The target is Protein O-GlcNAc transferase from lamiids, possibly a single domain of it.

Target sequence: MKWTKGNGTKPRLMIISRKRTRILTNEFEVSQVARKLGYEVVLAEANMSTNLTRFAQIVNSCDVLMGIHGAGLTNMIFLPDNAIVIQVVPFGGIDGFARLDFGNPAAGMNIRYLDYKIKTKESSLSQQYPIDHPVLKDPVSVRRKGWAEIRSVYLDNQNVTIDVHRFKGTLAKGLKLLRH

Starting nanobody, numbered sequentially along the chain, as is the target: QVQLQESGGGLVQAGGSLRLSCAASERLSSFKSMGWFRQGPGKEREFAAAIRWSGGSTYYADSVKGRFTISRDNDKNTVYLQMNSLKPDDTAVYYCAALARRDLGGSGVYDSPIYWGQGTQVTVSS

Predicted structure:
Amino acid sequence: MKWTKGNGTKPRLMIISRKRTRILTNEFEVSQVARKLGYEVVLAEANMSTNLTRFAQIVNSCDVLMGIHGAGLTNMIFLPDNAIVIQVVPFGGIDGFARLDFGNPAAGMNIRYLDYKIKTKESSLSQQYPIDHPVLKDPVSVRRKGWAEIRSVYLDNQNVTIDVHRFKGTLAKGLKLLRH
Amino acid sequence: QVQLQESGGGLVQAGGSLRLSCAASERLSSFKSMGWFRQGPGKEREFAAAIRWSGGSTYYADSVKGRFTISRDNDKNTVYLQMNSLKPDDTAVYYCAALARRDLGGSGVYDSPIYWGQGTQVTVSS
């Protein structure tokens, strides 16, 4: 059965809002751009006290789920068929982990996968380290120090400020895919 | 119904300073973020600055970074934009905006409409 889009409602975008690590610092700006493009926007901050049934029902009502790489993206399991997941991939050459964790599973669920690999200027790391520092210049050498270093530098101590002019393209592709 | 009222706009010479205020009709804790957008003559509305409720972290558009400072006074339900080293290119209508944070029945999901003020004119002369 072909999905019917546009029953008088806007496509719904859920943004996973992180609290402690890998925070989307310009969530307001991203929300405004998504609304300008025609999305209805909801923000997810689920915790241990969340009514999981209600949460899952709201996710199931969404057309697009987006978030920075993290456990919140496991909520794609509640999305309807042919929904879209947009993963924002932090800087650090970790896109392989990101695809394995969320890209590949999406395909198995009839969920369409888009990623957005941030540029150095979109990473808080560019404010924490000089431009020639190995964290920015040679992430491979930092990752070779093992998981504890990867987690500390690229996952726990990196926040994201999305370039909304560039991100518009990914959001617009989401809308195009929802139409076919 | 959320109301946002801007004040503090006006005419200032280049290099000068202004402070904008935005009084909200609700406690600032009702919002995930508040901030300022601006629209110059013949231009689209663009982001300028925002402050998050949680933790009070701020962020700025590149065009204003280092010159503008956003702050808040929770007791007065007011957000401020201190604008220093003003340039003619800063001439715009400045809009206060708030990103709502209304919990959808304890679900951990928030309906997040954006509320807008009416705008206050800032004009920077050469």

All the structures and binding effects that follow were computed, not measured in a laboratory.

## Design 1: Ile114Phe

With Ile114Phe in CDR3, predicted affinity decreased sharply. The isoleucine had rested against Phe28, Gln32 and Arg35 on a target helix, whereas the variant could not be placed reliably. A rigid aromatic ring was probably too bulky for that spot.

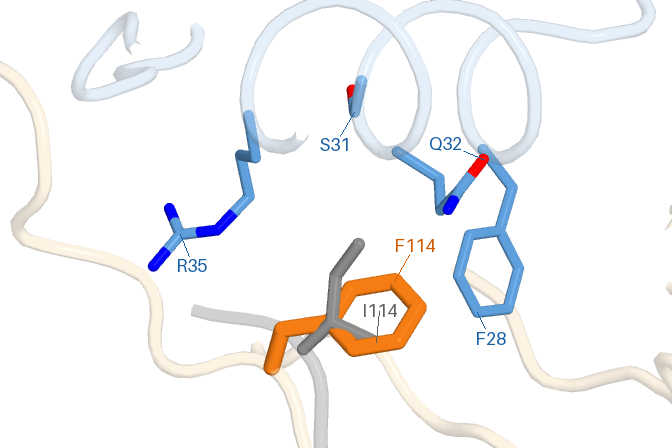
Ile114Phe overlaid on the parent pose near target Phe28, Gln32 and Arg35, with the old side chain gray, the new one orange and target residues blue. These views use one predicted model apiece and draw its polar contacts as dashes; the text follows the consensus of the predictions, so the two can differ.

## Design 2: Asp111Val

Asp111Val, also in CDR3, was predicted to impair binding. The aspartate had no consistent target contact, so lost contacts cannot explain why the pose became uncertain. Valine's branched side chain may have disturbed the loop's shape.

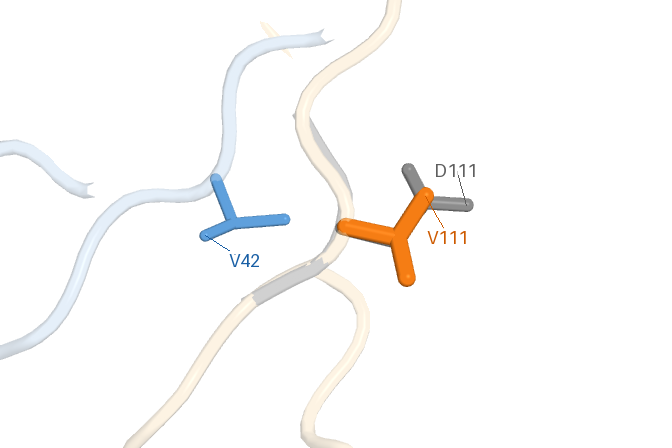
Asp111Val near target Val42.

## Design 3: Ser33Leu

Computed binding went down with Ser33Leu in CDR1. The serine had sat against the target's Phe28. Leucine might seem a natural partner for that ring, but no dependable complex emerged, suggesting too little room.

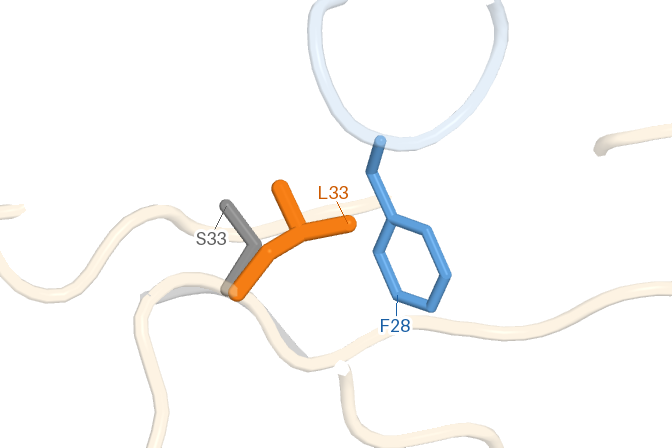
Ser33Leu overlaid on the parent pose beside target Phe28.

## Design 4: Val109Met

The CDR3 edit Val109Met was expected to give a much weaker binder. Valine had nestled among the target's Met14, Val42, Ala44, Phe55 and Ile58, a hydrophobic pocket between strands and a helix. Methionine is also nonpolar, but it left the pose unresolved, perhaps because it is too long.

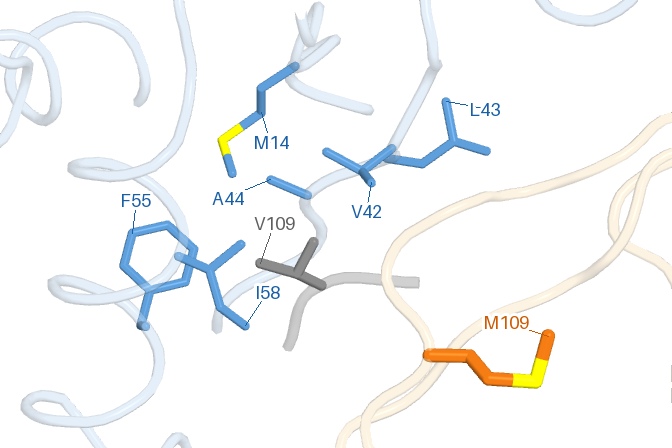
Val109Met overlaid on the parent pose among target Met14, Val42, Ala44, Phe55 and Ile58.

## Design 5: Val109Ser

Predicted binding was weaker with Val109Ser, and the placement was again uncertain. Serine would underfill the same pocket and bring a hydroxyl among nonpolar groups. Taken with methionine, this suggested that both size and hydrophobicity mattered here.

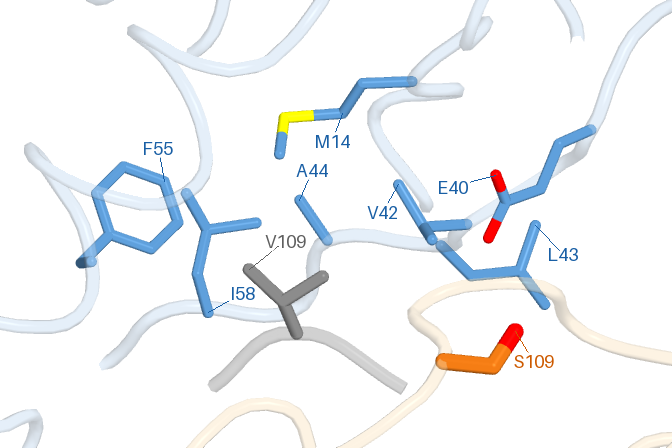
Val109Ser overlaid on the parent pose among target Met14, Val42, Ala44, Phe55 and Ile58.

## Design 6: Gly105Tyr

Gly105Tyr in CDR3 decreased predicted affinity. The glycine's backbone had hydrogen-bonded to the target's Arg54, but the variant found no convincing pose. Tyrosine may have crowded the loop or ruled out a bend that glycine allows.

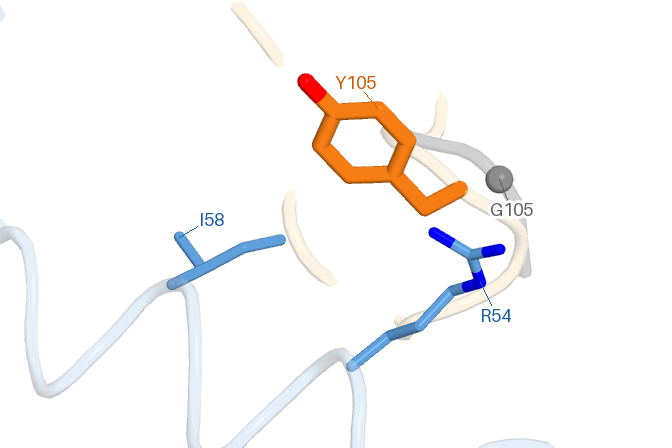
Gly105Tyr near target Arg54 and Ile58.

## Design 7: Ala100Gly

Ala100Gly in CDR3 was predicted to improve binding, and this design became the parent sequence. Alanine had made no lasting contact, and glycine only grazed the target's Leu43. Further along, the binder's Ser112 gained a hydrogen bond to the backbone of target Val41. Extra flexibility may have let the loop settle against that strand.

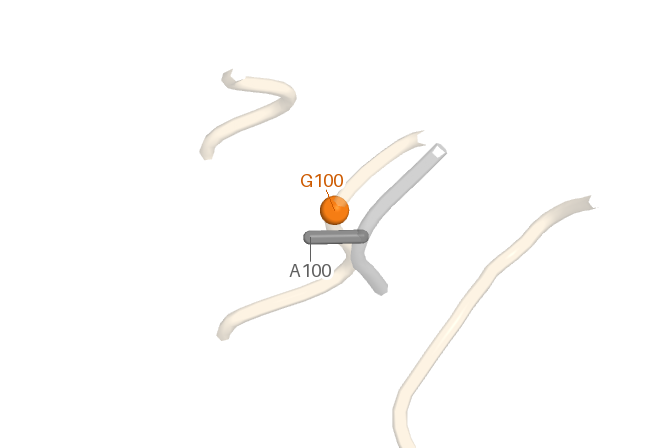
Ala100Gly, with no target residue close enough to draw.

## Design 8: Pro113Leu

Computed binding went down steeply with Pro113Leu in CDR3. Proline had only brushed the target's Arg35, which hardly explains the loss of a reliable pose. Its ring restricts the backbone and may have held the neighboring binder residues, Ser112 and Ile114, in position.

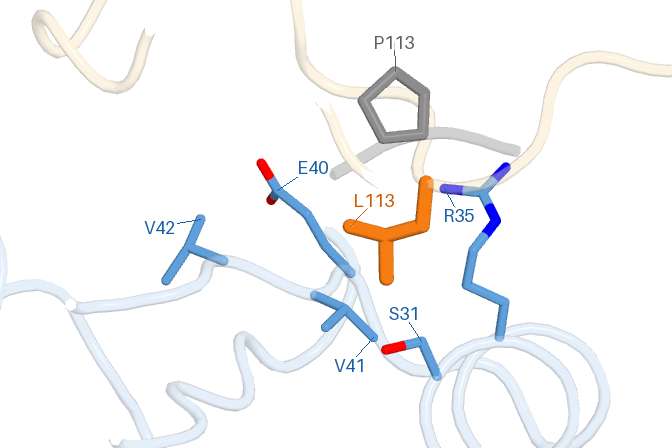
Pro113Leu overlaid on the parent pose near target Arg35, Val41 and Val42.

## Design 9: Ala97Thr

Ala97Thr, at the base of CDR3, made predicted binding far weaker. Alanine's methyl group had lain against the target's Phe28, and with threonine the complex was poorly defined. That close fit probably could not accommodate a branched, polar side chain.

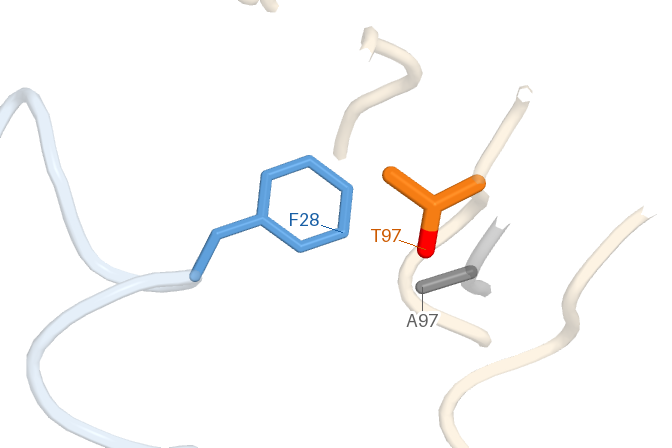
Ala97Thr beside target Phe28.

## Design 10: Tyr110Gly

With Tyr110Gly in CDR3, the nanobody was expected to be a much weaker binder. Tyrosine had leaned on the target's Glu45 while forming a backbone-to-backbone hydrogen bond with target Leu43. The variant had no trustworthy pose. Glycine could make that bond in principle, but losing the ring and loosening the chain probably undermined the pairing.

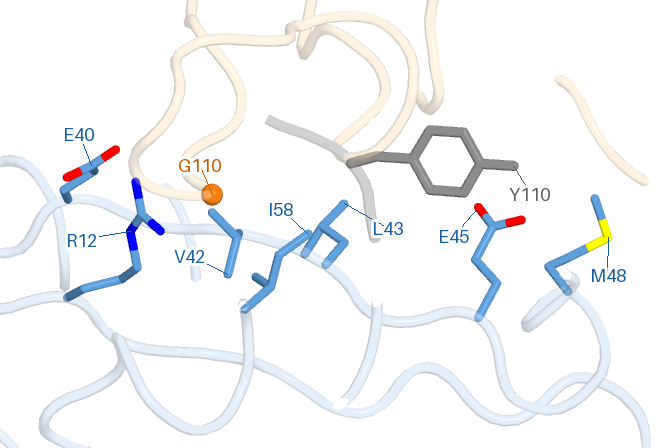
Tyr110Gly overlaid on the parent pose near target Val42, Leu43 and Glu45.

## Design 11: Ser33Asn

Predicted affinity decreased with Ser33Asn in CDR1. Where serine had met the target's Phe28, asparagine only skimmed target Ile77, suggesting a shifted pose. The binder also lost Ser112's hydrogen bond to target Val41 and Trp116's contact with target Gln32. Both replacements at position 33, polar and nonpolar, were larger than serine, so size was the likely problem.

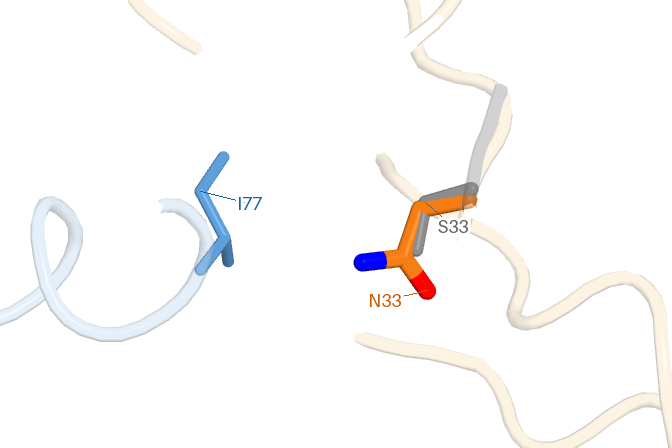
Ser33Asn near target Ile77, with the parent binder overlaid on the new pose.

## Design 12: Gly106Leu

Gly106Leu in CDR3 was predicted to impair binding severely. In the parent sequence, this glycine lay in light contact with Thr50 and Asn51 of a target loop. With leucine, no clear binding arrangement remained. As at position 105, the binder may have needed glycine's small size or backbone freedom.

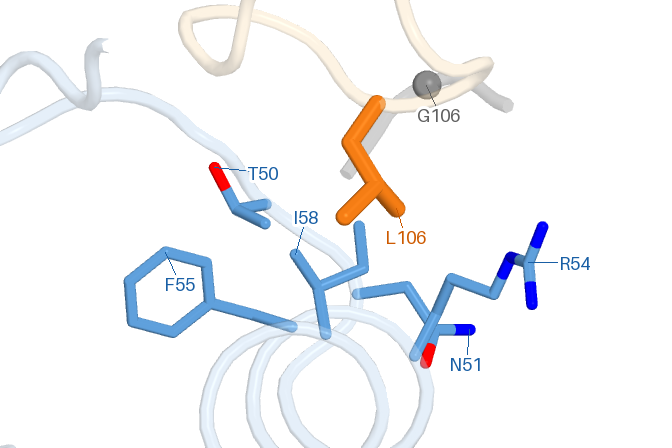
Gly106Leu near target Thr50, Asn51 and Arg54.

## Design 13: Arg101Tyr

Arg101Tyr in CDR3 left computed binding about the same, and the edit was not kept. Arginine had formed a salt bridge with the target's Glu45. Tyrosine instead hydrogen-bonded to it and lay against both it and target Leu43. The backbones of binder Gly106 and Ser107 also gained hydrogen bonds to target Thr50 and Ser49, respectively. These contacts apparently made up for the lost charge pair.

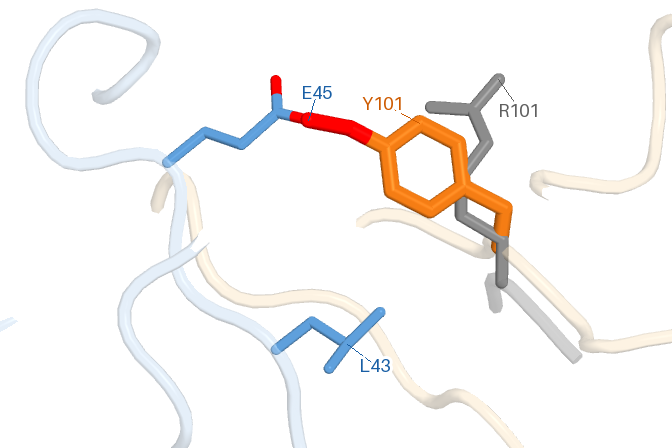
Arg101Tyr beside target Leu43 and Glu45.

## Design 14: Lys32Trp

Computed binding went up with Lys32Trp in CDR1, which joined Ala100Gly in the parent sequence. Lysine had formed salt bridges with the target's Glu27 and Glu45 and touched its Leu43. Tryptophan instead spread across target Ser17, Leu43 and Glu45.

Elsewhere, the backbone of binder Ser107 gained a hydrogen bond to target Ser49. Binder Ser112 lost its contacts with target Val41 and Leu43, and binder Trp116 lost target Gln32. The broad ring may have outweighed these losses, since exposed salt bridges often contribute little when water competes for the charges.

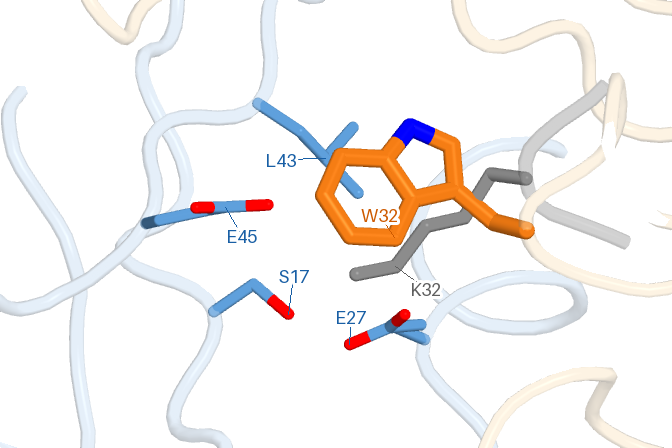
Lys32Trp among target Ser17, Glu27, Leu43 and Glu45.

## Design 15: Ser112Phe

Predicted binding was much weaker with Ser112Phe in CDR3. The serine's backbone had hydrogen-bonded to the target's Arg35, whereas the variant could not be positioned with confidence. The ring may have been too large for the space between the target's helix and strand.

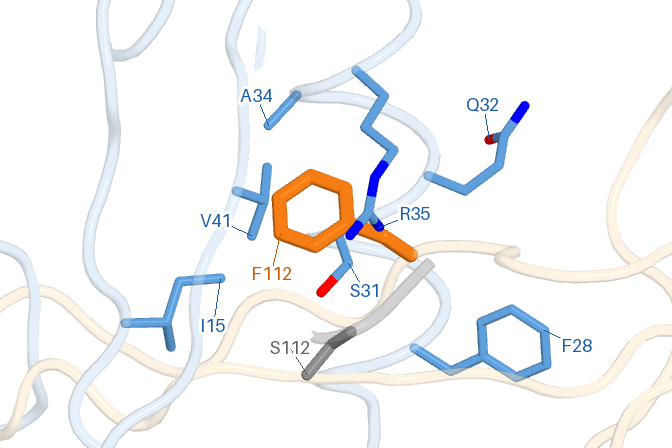
Ser112Phe overlaid on the parent pose near target Ser31, Arg35 and Val41.

## Design 16: Ser112Asn

Ser112Asn was expected to yield a weaker binder. Asparagine kept the backbone bond to the target's Arg35, and both touched target Leu43 and hydrogen-bonded to its backbone. In CDR2, the binder's Arg52 gave up target Thr25 while gaining hydrogen bonds to Ser17 and Arg18 and contact with Ile23. These added contacts did not explain the decline, although both replacements at position 112 were consistent with a preference for a small residue.

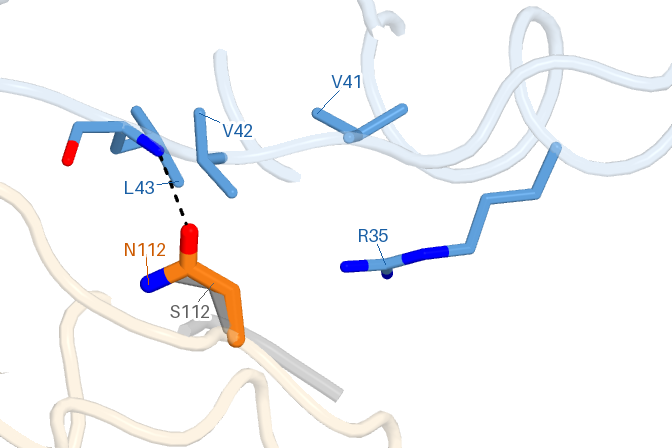
Ser112Asn near target Arg35, Val41 and Leu43.

## Design 17: Arg102Leu

Predicted affinity increased with Arg102Leu in CDR3, and the edit was kept. Neither residue contacted the target consistently, and binder Ser107 lost its hydrogen bond to target Ser49. The contacts therefore offered no explanation, though a change in the loop's charge or shape was possible.

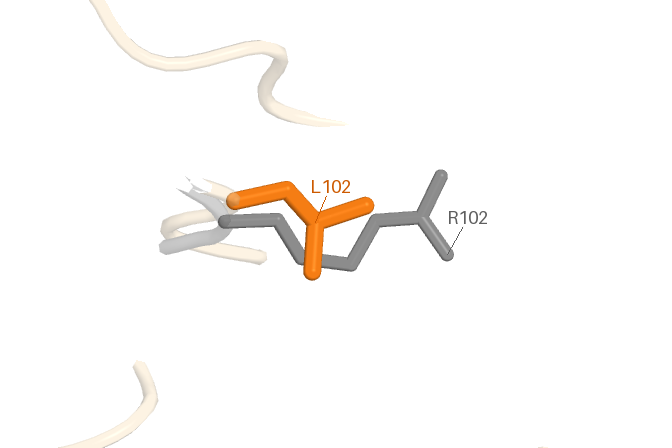
Arg102Leu, with no target residue close enough to draw.

## What the predictions favor

The best design combined Lys32Trp, Ala100Gly and Arg102Leu. Its interface was modelled with confidence, and it was expected to be a far stronger binder than the starting nanobody.

Final sequence: QVQLQESGGGLVQAGGSLRLSCAASERLSSFWSMGWFRQGPGKEREFAAAIRWSGGSTYYADSVKGRFTISRDNDKNTVYLQMNSLKPDDTAVYYCAALGRLDLGGSGVYDSPIYWGQGTQVTVSS

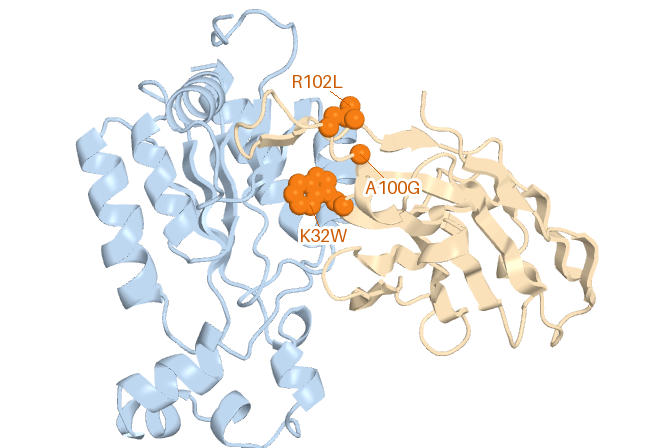
The final complex, with the target pale blue, the binder pale orange and side chains that differ from the start as orange spheres.

The predictions favored close fits at two hydrophobic sites. The target's pocket of Met14, Val42, Phe55 and Ile58 suited a compact, nonpolar valine at binder position 109. Target Phe28 was surrounded by the binder's Ser33, Phe37, Ala97, Leu99 and Ile114, with small side chains preferred at 33 and 97 and isoleucine over phenylalanine at 114.

Between these sites, the backbones of binder Gly108 and Tyr110 paired with those of target Glu45 and Leu43. The surface around those two target residues favored tryptophan over lysine at binder position 32, retention of tyrosine at 110, and either arginine or tyrosine at 101.

The rest of CDR3 fared best with glycine at 100, 105 and 106, leucine at 102, aspartate at 111, serine at 112 and proline at 113. Above all, the predictions argued against adding bulk at the snug positions, putting a polar residue in the valine pocket, or assuming that a loop residue with little target contact is free to change.